# Side-chain swaps in a minibinder against CutA

The target is the divalent-cation tolerance protein CutA from an unclassified Candidatus Omnitrophota organism; the sequence used may cover only one domain.

Target sequence: MPEFGLCVTTTNRKSIADKLARILVHSKLSACVNIVENIKSVYSWREKVVRDREYLVIIKTRKNRIRKVQGVILENHNYRLPEFIWFKIGGASTEFLKWLGENTR

Starting minibinder, 86 residues: GEEEGAAVIPAPKAGLAILVLYNDDDDLDEEDIELFREARRLARELLEKAKTVEEAKKVLRELRKKFPKTKIRIFLFDPDGNPLEQ

The target site is mostly helical and rich in basic residues. One stretch runs from Lys19 to Ser27 and continues into a loop at Lys28 and Leu29; another runs from Asn64 to Asn76. Arg105 ends the chain. The binder meets this surface with three strands and adjoining loops.

All structures and binding effects here are computed and would need experiments to confirm them. Each trial alters the reference, the best design so far, and is compared with it.

## p.Leu21Lys + p.Asn23Asp

Predicted binding is much weaker with this pair. Binder Leu21, on the second strand, rests against target Leu29. Lysine keeps that contact, touches Ser27 and hydrogen-bonds to the Arg105 backbone, while loop residue Asp23 forms a salt bridge with Arg105. However, binder Arg73 loses its hold on target Ser27 and Arg105. The newcomers may displace it, though neither can be blamed individually.

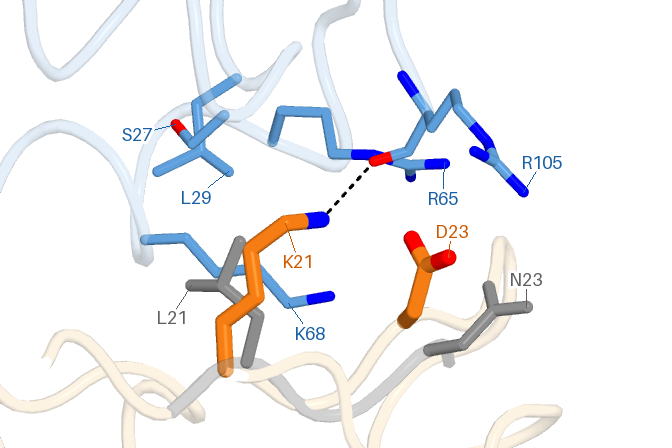
The p.Leu21Lys + p.Asn23Asp swaps near target Ser27, Leu29 and Arg105, with old side chains gray, new ones orange and target residues blue. Dashes in these pictures mark polar contacts in a single prediction; the text follows the consensus of the predictions, so the two can differ.

## p.Pro10Lys

This swap is predicted to strengthen binding. Pro10, on the binder's first strand, has no lasting target contact, whereas lysine hydrogen-bonds to the backbone of target Glu75. Its long, flexible side chain probably supplies the necessary reach. The Lys10 design becomes the reference.

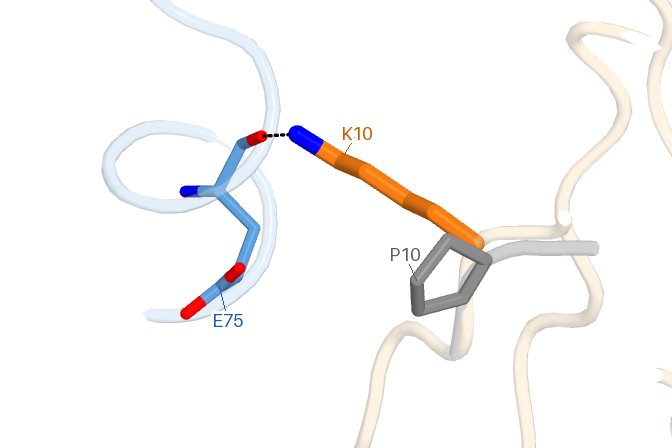
The p.Pro10Lys swap beside target Glu75.

## p.Lys10Asn

Asparagine here is predicted to diminish binding. The bond to target Glu75 disappears, as does the contact between binder Leu19 and target Val72. Asparagine can donate hydrogen bonds but is probably too short to span this gap, and Lys10 stays.

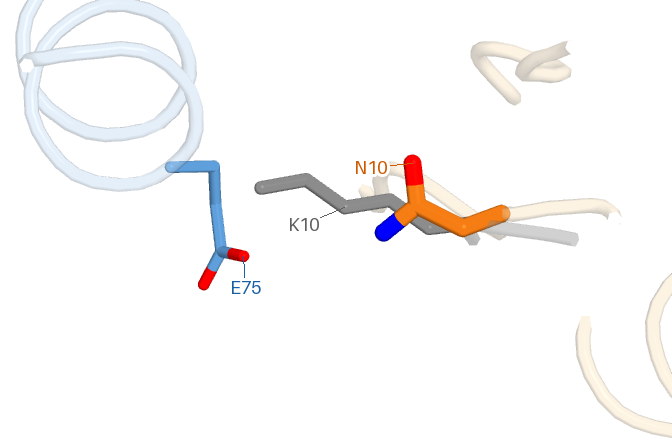
The p.Lys10Asn swap with target Glu75.

## p.Pro79Glu + p.Asp80Glu

Predicted binding is essentially unchanged. These binder loop residues hydrogen-bond through their backbones to target Lys19 and Arg22, respectively, and the glutamates do likewise. Neither forms a salt bridge, although binder Asp24 gains one with target Lys68. Reliance on the main chain may explain the tolerance. The pair is not retained.

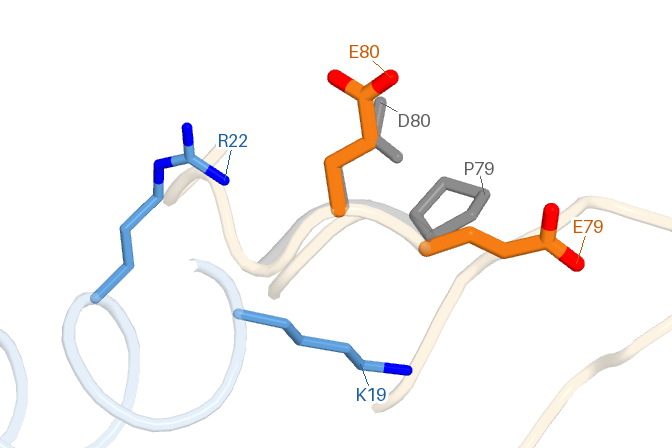
The p.Pro79Glu + p.Asp80Glu swaps near target Lys19 and Arg22.

## p.Pro83Tyr

With tyrosine at this loop position, predicted binding is weaker. It lies against target His26 as proline does, but binder Arg73 loses its hydrogen bonds to the backbone of target Ser27 and Arg105. Proline's ring may restrain the loop in a way that helps seat the nearby strand.

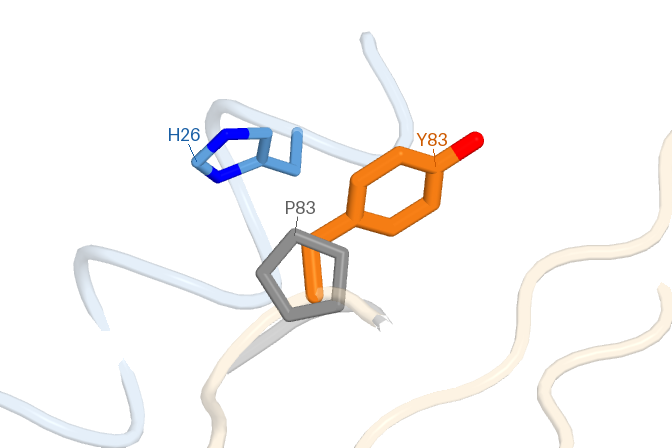
The p.Pro83Tyr swap at target His26.

## p.Leu21Val + p.Phe75Leu

Together these swaps are predicted to weaken binding. Binder Val21 touches target Lys68 instead of Leu29. On the third strand, Phe75 covers target His26 and Ser27, but leucine reaches only Ser27. Target Val72 also exchanges binder Leu19 for Val8. The smaller side chains plausibly fill the interface less well, though their effects cannot be separated.

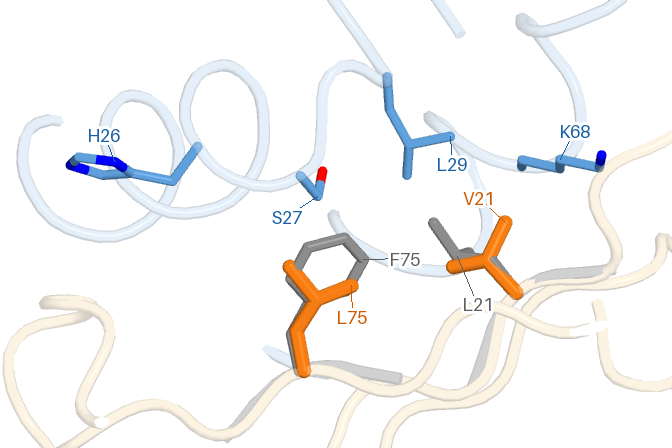
The p.Leu21Val + p.Phe75Leu swaps among target His26, Ser27, Leu29 and Lys68.

## p.Leu16Ser + p.Tyr22Phe

This second-strand pair leaves predicted binding about level. Binder position 16 makes no persistent target contact either way. Phe22 lies against target Leu29 and Lys68, replacing Tyr22's backbone hydrogen bond to Lys68, and binder Asp26 gains a salt bridge with target Arg65. Losses appear to offset this: binder Leu19 and Leu21 leave their hydrophobic partners, and Arg73 releases target Ser27. The reference stands.

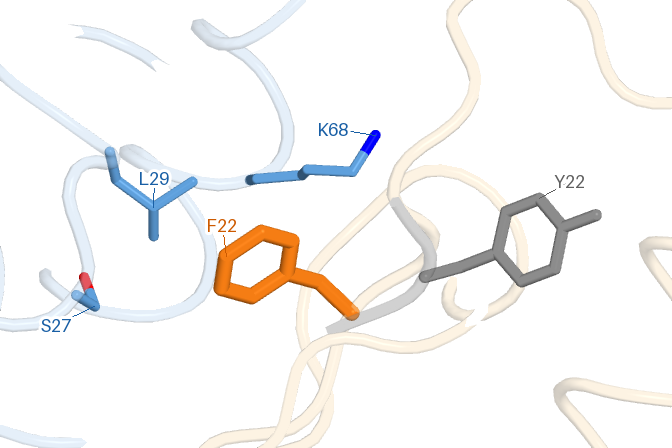
The p.Tyr22Phe swap near target Ser27, Leu29 and Lys68.

## p.Arg73Tyr

Predicted binding is weaker after this third-strand swap. Despite lying near the like charge of target Arg105, binder Arg73 hydrogen-bonds to the backbone of both that residue and Ser27. Tyrosine still leans on Arg105 but loses the bonds, suggesting that they outweigh any repulsion.

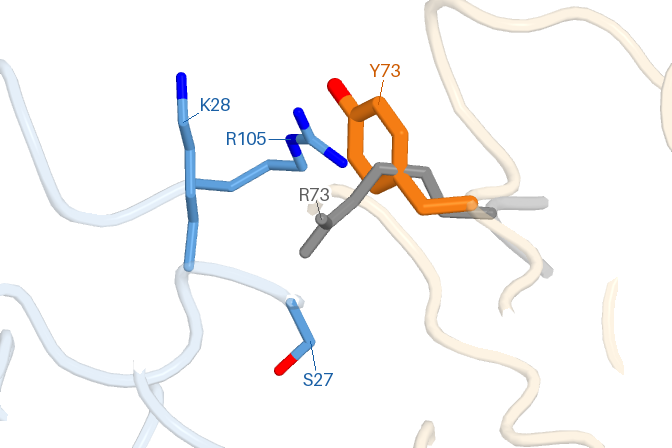
The p.Arg73Tyr swap near target Ser27, Lys28 and Arg105.

## p.Lys10Thr

Threonine is predicted to weaken binding. Like proline and asparagine at this binder position, it finds no stable partner, and the bond to target Glu75 is lost. This supports the inference that lysine's reach, perhaps aided by its charge, matters more than polarity alone.

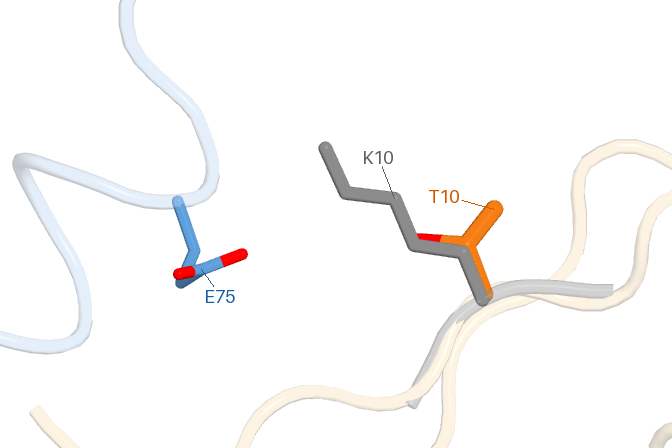
The p.Lys10Thr swap opposite target Glu75.

## p.Ala6Gln

No appreciable change in binding is predicted. On the binder's first strand, glutamine keeps alanine's contact with target Lys68 and extends to Gly71. Binder Val8 and Tyr22 take over target Val72 and Leu29 from Leu19 and Leu21; Tyr22 also bonds to the Ser27 backbone, while binder Glu4 leaves target Arg67. Contacts seem merely redistributed, and Ala6 stays.

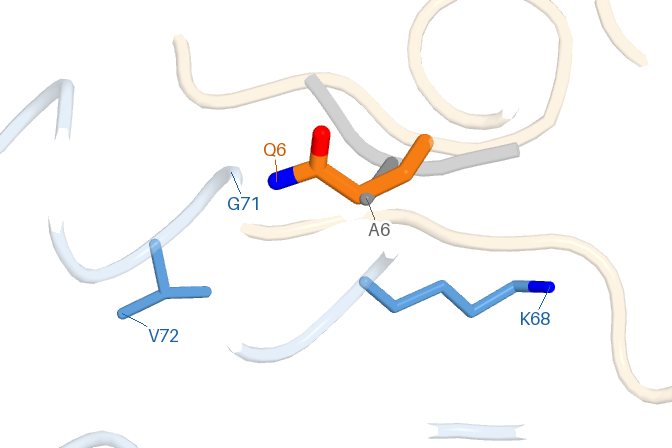
The p.Ala6Gln swap beside target Lys68, Gly71 and Val72.

## p.Phe75Leu + p.Asn82Asp

This combination is predicted to diminish binding sharply. Binder Leu75 again misses target His26, while loop residue Asp82 turns a hydrogen bond with target Arg22 into a salt bridge. Binder Arg73 and Pro79 lose target Arg105 and Lys19, respectively, and new first-strand contacts with target Gly71 and Asn76 apparently cannot compensate. Both trials containing Leu75 fare poorly, but neither isolates it.

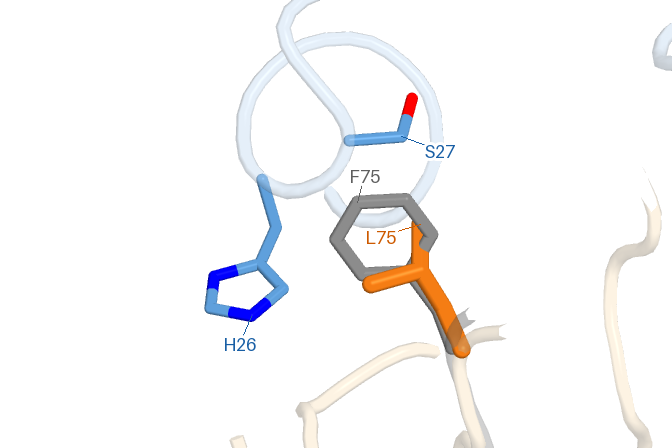
The p.Phe75Leu swap at target His26 and Ser27.

## p.Arg73Met

With methionine, predicted binding is far weaker. Like tyrosine, it touches target Arg105 without bonding to the backbone there or at Ser27. A long side chain thus seems insufficient without arginine's hydrogen-bonding guanidinium group. The contacts do not explain why methionine costs more than tyrosine.

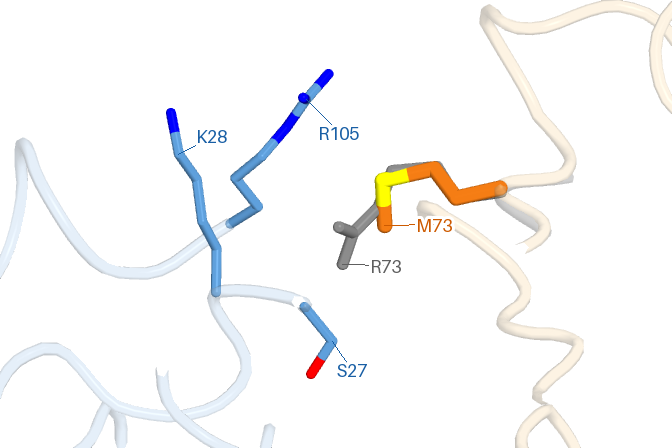
The p.Arg73Met swap near target Ser27, Lys28 and Arg105.

## p.Leu16Val + p.Phe77Tyr

These swaps are predicted to boost binding. Tyr77, on the binder's third strand, preserves the ring's contact with target Ile23 and His26 and adds a hydrogen bond to His26. Binder Asp24 also gains a salt bridge with target Lys68. Position 16 remains without a steady partner, so the tyrosine hydroxyl is the likelier cause, though an indirect effect of valine is possible. Both swaps enter the reference.

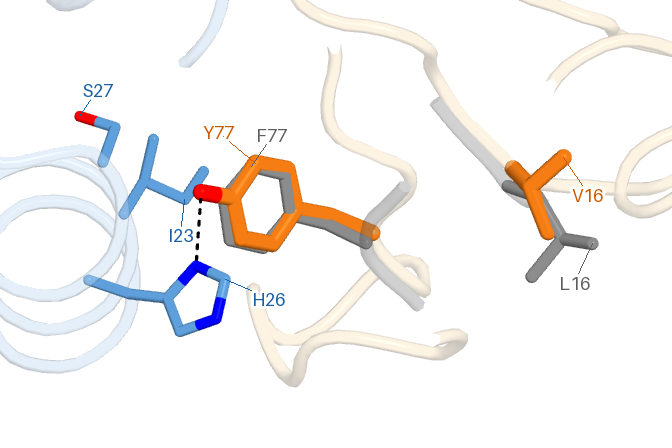
The p.Leu16Val + p.Phe77Tyr swaps, shown with target Ile23, His26 and Ser27.

## p.Glu2Tyr + p.Asp24Asn

Predicted binding stays much the same with these loop swaps. Binder position 2 engages the target in neither form. Neutral Asn24 only grazes target Arg65 and Lys68, giving up a backbone hydrogen bond and a salt bridge. Binder Asp25 appears to compensate, pairing with target Arg62 and Arg65 and bonding to Asn64 as binder Asp26 lets go of it. Neither swap is kept.

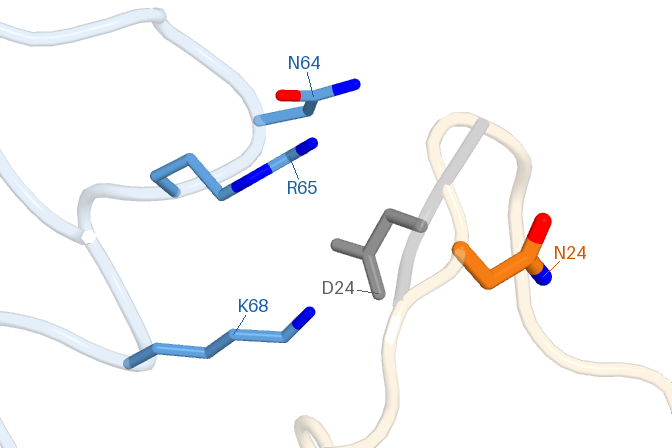
The p.Asp24Asn swap near target Asn64, Arg65 and Lys68.

## p.Ala17Gln

Predicted binding is stronger with glutamine. Ala17, on the binder's second strand, makes no sustained target contact, while Gln17 hydrogen-bonds to target Asn76. Amides can both donate and accept such bonds, and the longer side chain probably brings the two within range. This design becomes the reference.

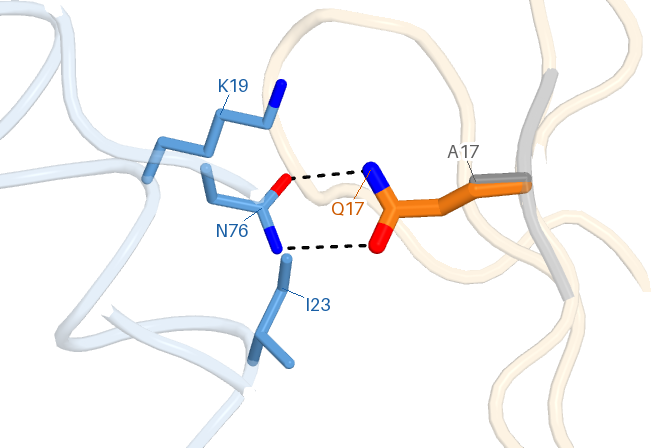
The p.Ala17Gln swap among target Lys19, Ile23 and Asn76.

## p.Tyr77Glu

Glutamate is predicted to weaken binding severely, and no reliable bound arrangement emerges, so its contacts are unknown. Binder Tyr77 covers target Ile23 and His26 and bonds to the latter. Removing the ring and placing a charge against nonpolar Ile23 is a plausible cause.

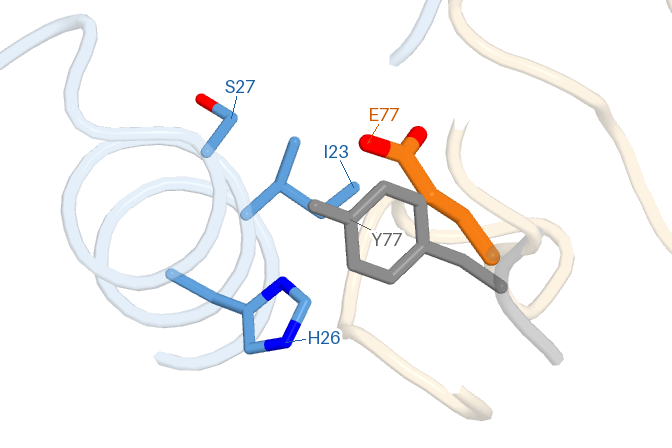
The p.Tyr77Glu variant laid onto the earlier design's pose, with target Ile23, His26 and Ser27.

## p.Pro83Lys

Lysine is predicted to diminish binding. It still touches target His26, and binder Asp24 gains contact with target Arg65, so the contacts offer no clear explanation. Since tyrosine also fares worse here, proline's rigidity may be what counts.

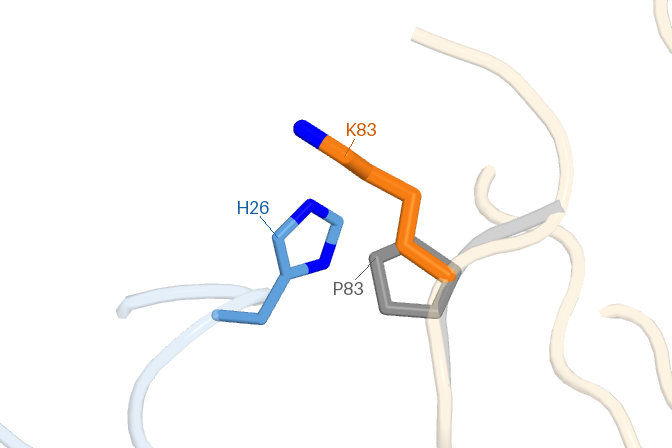
The p.Pro83Lys swap beside target His26.

## The resulting design

The best design carries p.Pro10Lys + p.Leu16Val + p.Ala17Gln + p.Phe77Tyr. Its predicted binding is far stronger than that of the starting design, and its interface is modelled with confidence.

Final sequence: GEEEGAAVIKAPKAGVQILVLYNDDDDLDEEDIELFREARRLARELLEKAKTVEEAKKVLRELRKKFPKTKIRIFLYDPDGNPLEQ

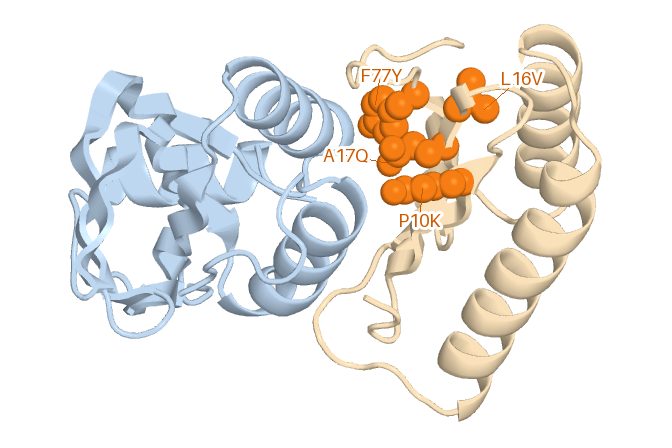
The whole final complex, with the target pale blue, the binder pale orange and side chains that differ from the start as orange spheres.

## What the predictions favor against CutA

The predictions favor an interface carried by the binder's third strand. Position 73 calls for arginine to bond to the backbone of target Ser27 and Arg105. Position 77 suits an aromatic ring over target Ile23 and His26, probably best as tyrosine, and Phe75 appears worth keeping against His26 and Ser27, as does nearby Pro83.

On the other strands, long polar side chains are favored: binder Lys10 for the backbone of target Glu75, and Gln17 for Asn76. Binder Val8 and Leu19 cover target Val72, and Leu21 covers Leu29, although these pairings can rearrange with little predicted cost. Binder positions 6, 24, 79 and 80 tolerate the swaps tried.

The predictions discourage short side chains at binder position 10, glutamate at 77, replacing Arg73 or Pro83, and combinations that shrink Phe75. Although the site is basic, an added salt bridge does not ensure stronger predicted binding, particularly when Arg73 loses its hold in the process.